# Fitting an antibody to cystatin-B

A glutamate on a loop of cystatin-B stands out in a site made largely of nonpolar side chains and glycines. The target here was this cysteine protease inhibitor from the fish Sphaeramia orbicularis, and the binder was an antibody Fv.

Target sequence: MAKLPEKHGGSDSVNPGGYGPTEEATEGFNILCFQLKPRAQAITNEIFEDFRAISYRAQVVAGKNFIFKVHVGEENYIHIKVYCALPCYGGGVVVVDVQQNKKKTDPIEPF

Starting design: VH: QITLKESGPTLVKPTQTLTLTCTFSGFSLSTDGGAVSWIRQPPGKALEWLALILPDGFTMNNPSLKSRLTVTKDTSKNQVVLTMTNMDPVDTATYYCARLNTRNSLDYWGQGTLVTVSS VL: DIQMTQSPSSLSTSVGDRVTITCRASQGLFFGVAWYQQKPGKAPKLLIYEASKLQSGVASRFSGSGSGTDFTFTISSLQPEDVATYFCQQGDIIELTFGQGTKLEIK

The structures and binding effects below are plausible, but all were computed rather than measured. HC and LC mark the antibody's heavy and light chains, and numbering is sequential along each chain. Every round made replacements in the best design so far, called the reference, and was judged against it.

## Round 1

With HC N104S/LC I93W, predicted affinity increased. In CDR-H3, the asparagine had only grazed target V60 and K64, whereas the shorter serine hydrogen-bonded to K64. In CDR-L3, the isoleucine had no steady partner, but tryptophan's broad ring lay against target L86 and P87. Either gain could explain the result, and both replacements entered the reference.

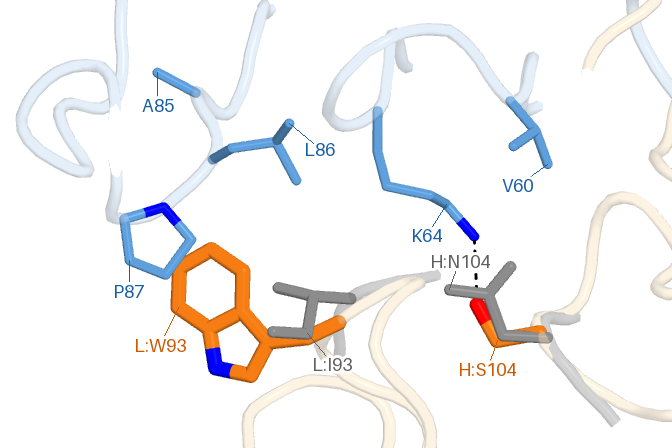
HC N104S/LC I93W near target V60, K64, L86 and P87, with old side chains gray, new ones orange and target residues blue. Only one of the repeated predictions is pictured each time, with dashes for its possible hydrogen bonds; the description keeps to bonds found in a majority of the models.

## Round 2

HC T102M/LC I94M was predicted to impair binding severely. The CDR-H3 threonine had rested against target G20 and A58, its backbone hydrogen-bonded to K64, while the isoleucine touched target L86. The variant could not be placed reliably and was dropped. Long, flexible methionines may have fitted poorly where compact, branched residues had sat.

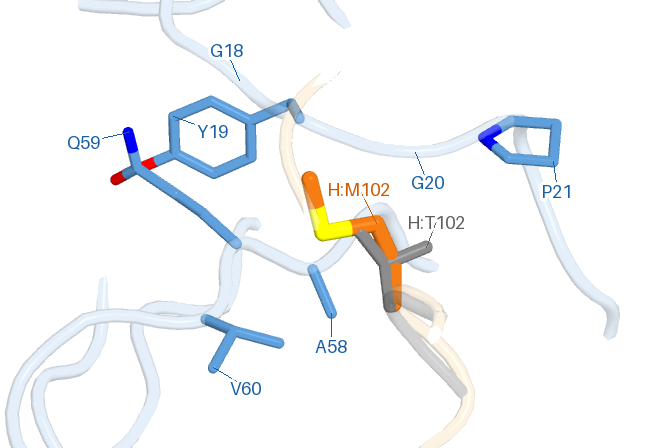
HC T102M, overlaid on the reference pose, near target G20, A58 and V60.

## Round 3

HC M60F/LC F30Y made the antibody much less likely to bind, by the model. The CDR-H2 methionine had touched target L86, and the CDR-L1 phenylalanine had covered G28, I31, L32 and Q35 on the target's helix. No dependable pose remained, so the reference stood. A rigid ring at HC 60 or a hydroxyl against the largely nonpolar helix face could have been responsible.

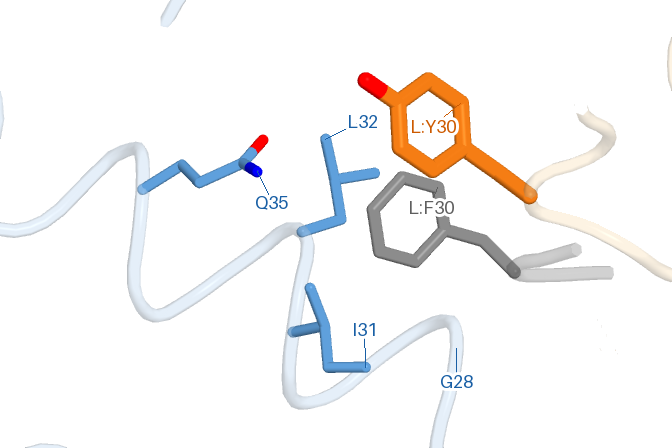
LC F30Y beside target G28, I31, L32 and Q35.

## Round 4

The modelled interaction got far weaker with LC F30Y/W93I. This pair altered the ring on the target's helix and removed the tryptophan from target L86 and P87, leaving no convincing pose. Tyrosine at LC 30 had now shared in two large losses, which casts suspicion on its hydroxyl, although neither round isolated it.

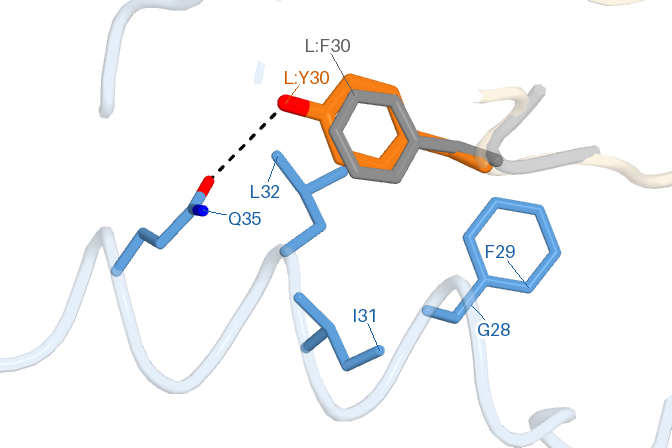
LC F30Y with target G28, F29, I31, L32 and Q35.

## Round 5

After HC L54T/F58Y, predicted affinity decreased sharply. These CDR-H2 residues had met nonpolar surface, the leucine at target V60 and V61 and the phenylalanine at target A62 and L86. Both replacements added hydroxyls, which are costly to bury without a partner. That is only a possible cause, since the variant's placement was uncertain.

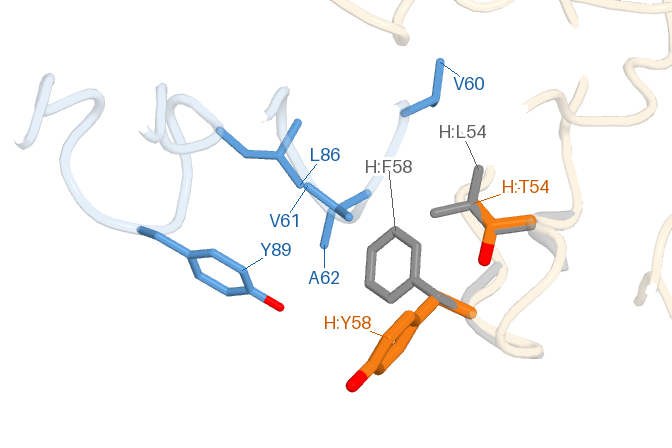
HC L54T/F58Y, overlaid on the reference pose, near target V60, V61, A62 and L86.

## Round 6

LC Y49R/E50W was predicted to impair binding greatly. The framework tyrosine had hydrogen-bonded to target E23. The CDR-L2 glutamate sat near that like charge, but also touched target F29 and hydrogen-bonded to target Y56. No reliable pose emerged, so any relief of repulsion was perhaps outweighed by lost hydrogen bonds or added bulk.

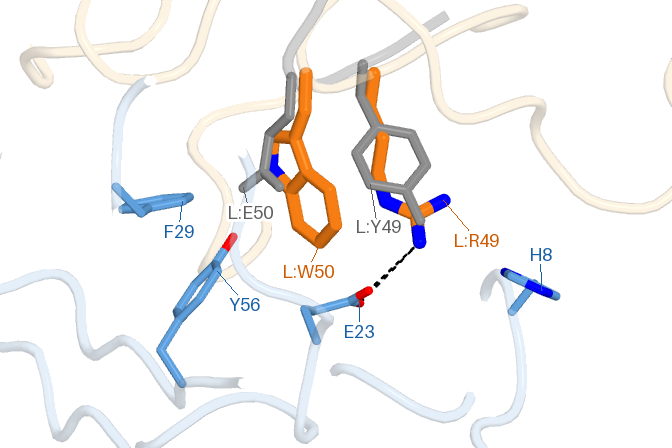
LC Y49R/E50W near target E23, F29 and Y56.

## Round 7

With HC M60L/LC F31I, the modelled interaction became much weaker. The methionine had contacted target L86, while the phenylalanine nestled among target F29, L32 and F66. Isoleucine is also hydrophobic, but may not fill that aromatic cluster as a flat ring does. With two changes and no trustworthy pose, the cause stayed open.

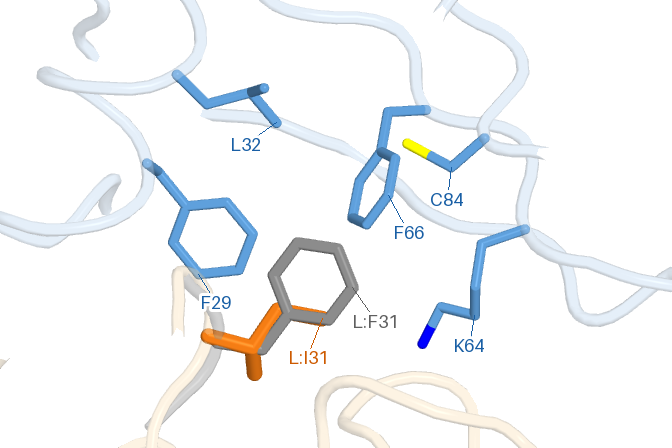
LC F31I, overlaid on the reference pose, among target F29, L32 and F66.

## Round 8

Predicted affinity decreased with HC R103H/LC I94P. The CDR-H3 arginine had formed a salt bridge with target E23, and the isoleucine had leaned on target L86. The antibody now adopted a different pose, with histidine only brushing target R39 and proline skimming target G28 and I31. Mostly neutral histidine is a poor substitute in a salt bridge, and proline may have reshaped CDR-L3.

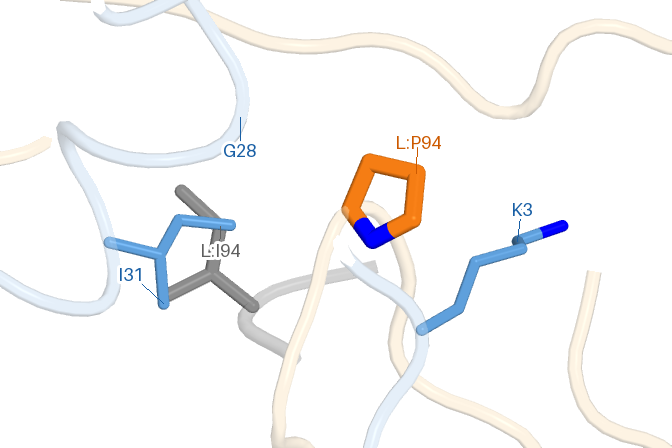
LC I94P near target K3, G28 and I31, with the reference antibody overlaid on the new pose.

## Round 9

By the model, HC R103H/LC V33L was far less likely to bind. The arginine paired with target E23 was again removed, and this time no clear pose formed. LC V33 had no steady target contact, so any effect of leucine was probably indirect. The two histidine variants together suggest that the salt bridge mattered.

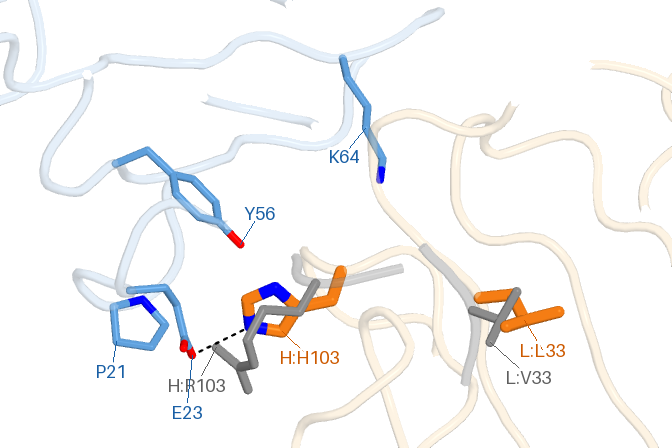
HC R103H/LC V33L with target P21, E23, Y56 and K64.

## Round 10

LC F30V/I94Y was predicted to improve binding. Where isoleucine had reached only target L86, tyrosine also lay against V60, G63 and K64 and hydrogen-bonded to the backbone of V61 and G63. A ring tipped with a hydroxyl suits this mix of nonpolar surface and exposed backbone.

Valine, meanwhile, kept only a faint touch on the target's helix, and LC E50 lost its packing against target F29. The tyrosine's gains probably outweighed these losses, and the pair became the reference.

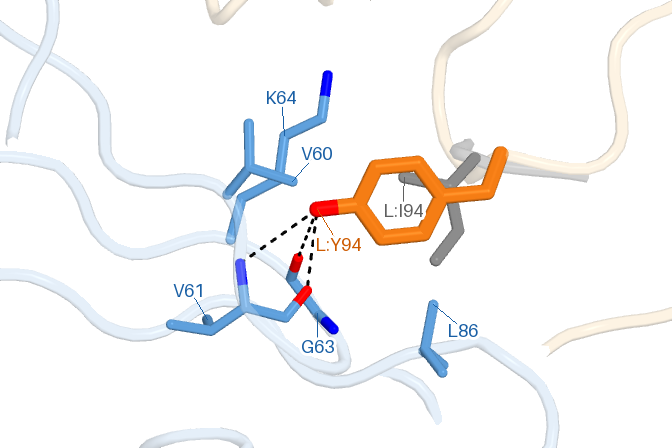
LC I94Y beside target V60, V61, G63, K64 and L86.

## Round 11

The modelled interaction got weaker with HC G33S/LC Y94I. Serine in CDR-H1 settled against target G18, which glycine had hardly reached. Isoleucine, however, retained only target L86, giving up the tyrosine's wider packing and hydrogen bonds. That loss seems the likelier cause, and the reference kept its tyrosine.

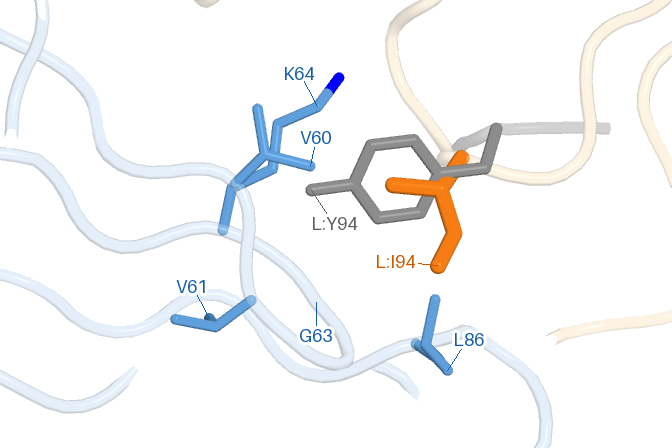
LC Y94I beside target V60, V61, G63, K64 and L86.

## Round 12

HC F58K/LC V30F increased predicted affinity. The restored LC phenylalanine pressed against target G28 and L32, while lysine gave up the old HC ring's packing on target A62 and L86, merely grazing A62.

The pose shifted, bringing HC T31 against target Q59 and into hydrogen bonds with the backbone of G18 and V60. HC P55 left target G17, and LC W93 left target L86. Better coverage of the helix may have helped, though its share cannot be separated out. Both replacements were carried forward.

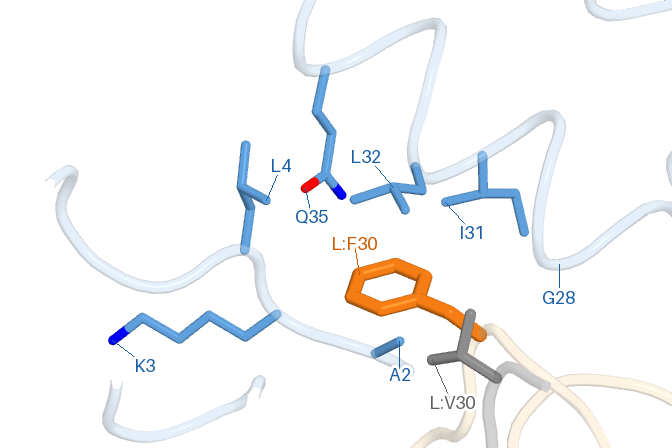
LC V30F near target G28, I31, L32 and Q35.

## Round 13

HC K58Q/LC E50M left the antibody much less likely to bind, by the model. The lysine had little contact to lose, but the glutamate had touched target F29 and Y56 and hydrogen-bonded to the latter. No credible pose was found. As in round 6, that bond may have been worth more than removing a like charge near target E23.

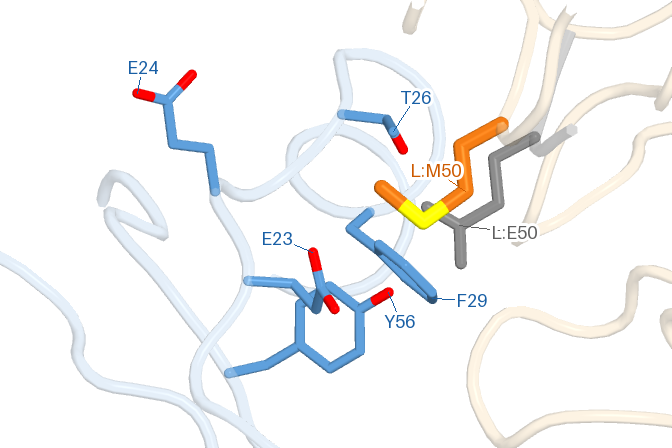
LC E50M near target E23, F29 and Y56.

## Round 14

Predicted affinity fell steeply with LC K53M/W93L. The CDR-L2 lysine had made a salt bridge to target E23 and a hydrogen bond to the backbone of E24, neither of which methionine can reproduce. Leucine also offered less surface than the tryptophan on target P87. Either loss might explain why the variant had no well-defined pose.

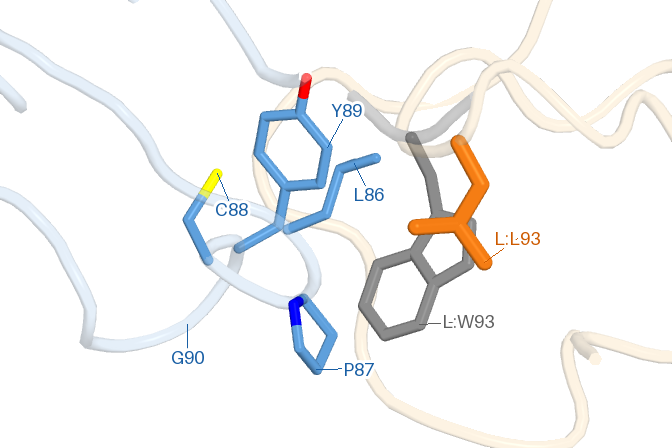
LC W93L beside target L86, P87 and Y89.

## Round 15

HC L54D/LC F31L made the modelled interaction far weaker. HC L54 had rested on target V61 and A62; aspartate kept V61 and hydrogen-bonded to the backbone of A62, but put a charge on nonpolar surface. At LC 31, leucine held target F29 and lost F66. The pose shifted, bringing HC M60 onto target A62 and undoing the HC T31 contacts. Both charge burial and the missing ring were plausible costs.

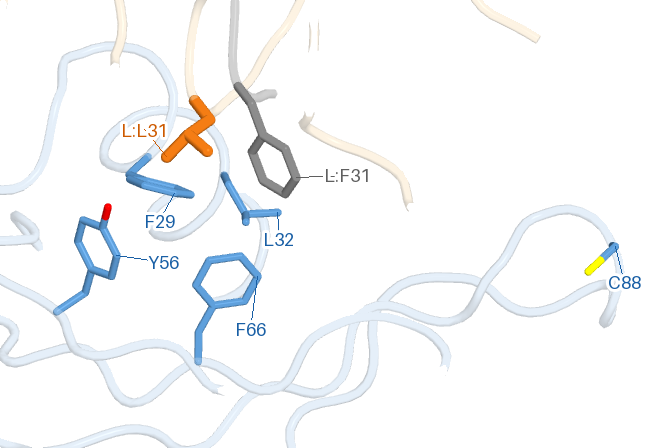
LC F31L among target F29, L32, Y56 and F66.

## Round 16

With HC G33S/LC G91A, the antibody was more likely to bind, by the model. Neither glycine had a steady target contact. Serine only brushed target G17, G18 and V60, and alanine found no partner. A shift in pose returned HC P55 to target G17 and LC W93 to target L86, at the expense of the HC T31 contacts.

These contacts do not clearly explain the gain, though replacing glycines may have steadied the loops. The pair joined the reference.

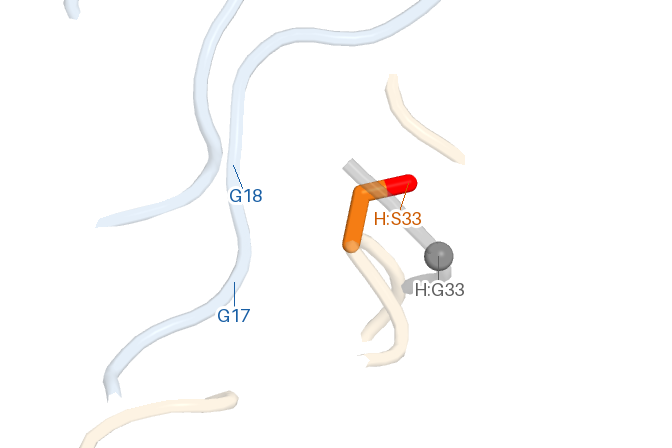
HC G33S near target G17 and G18, with the previous antibody overlaid on the new pose.

## Round 17

HC S30A/L54N was predicted to impair binding. Alanine lost the serine's glancing contact with target N15. Asparagine traded leucine's packing on target V61 and A62 for contact with V60 and a hydrogen bond to the V61 backbone, and HC T102 slipped off target V60 as the pose moved. Like rounds 5 and 15, this suggests that polar residues suited HC 54 less well than leucine.

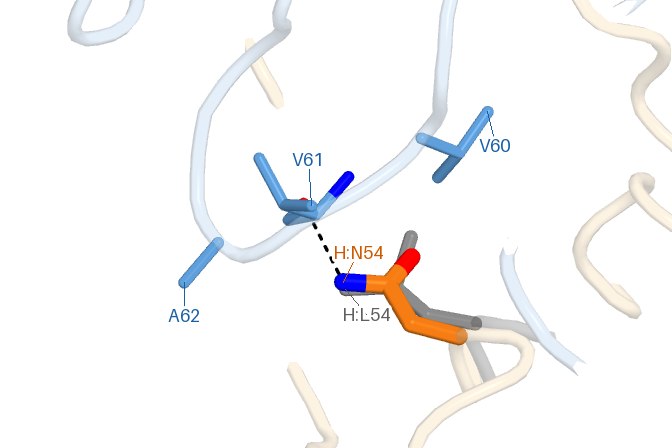
HC L54N beside target V60, V61 and A62.

## What cystatin-B wants from a binder

The best design was the reference from round 16, with predicted binding far stronger than at the start. It carried HC G33S/F58K/N104S and LC G91A/I93W/I94Y.

Final design: VH: QITLKESGPTLVKPTQTLTLTCTFSGFSLSTDSGAVSWIRQPPGKALEWLALILPDGKTMNNPSLKSRLTVTKDTSKNQVVLTMTNMDPVDTATYYCARLNTRSSLDYWGQGTLVTVSS VL: DIQMTQSPSSLSTSVGDRVTITCRASQGLFFGVAWYQQKPGKAPKLLIYEASKLQSGVASRFSGSGSGTDFTFTISSLQPEDVATYFCQQADWYELTFGQGTKLEIK

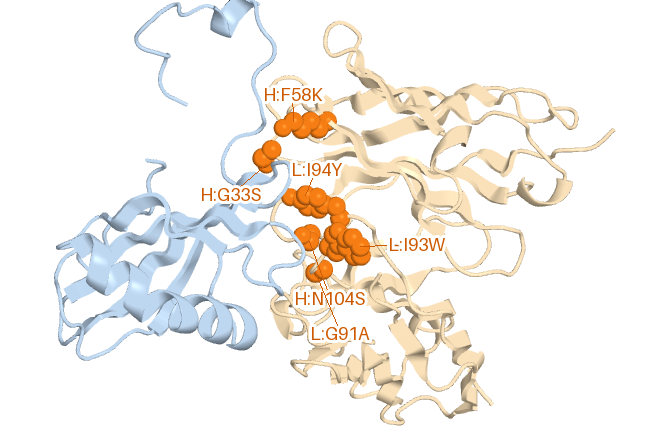
The final complex, with the target pale blue, the antibody pale orange and side chains that differ from the start as orange spheres.

Because replacements came in pairs, preferences at single positions are inferences. The predictions favor aromatic light-chain residues: phenylalanines at LC 30 and 31 against the target's helix and F66, tryptophan at LC 93 on target L86 and P87, and tyrosine at LC 94 reaching the backbone of target V61 and G63. On the heavy chain, they favor nonpolar leucine at HC 54, compact threonine at HC 102 and a small hydrogen-bonding residue at HC 104 for target K64.

Around target E23, they favor positive charges at HC 103 and LC 53 and a hydrogen bond from LC Y49, with LC E50 kept for target Y56. They weigh against polar residues at HC 54, a hydroxyl at LC 30, aliphatic substitutes for the light-chain rings, and neutralizing either salt-bridge partner of target E23.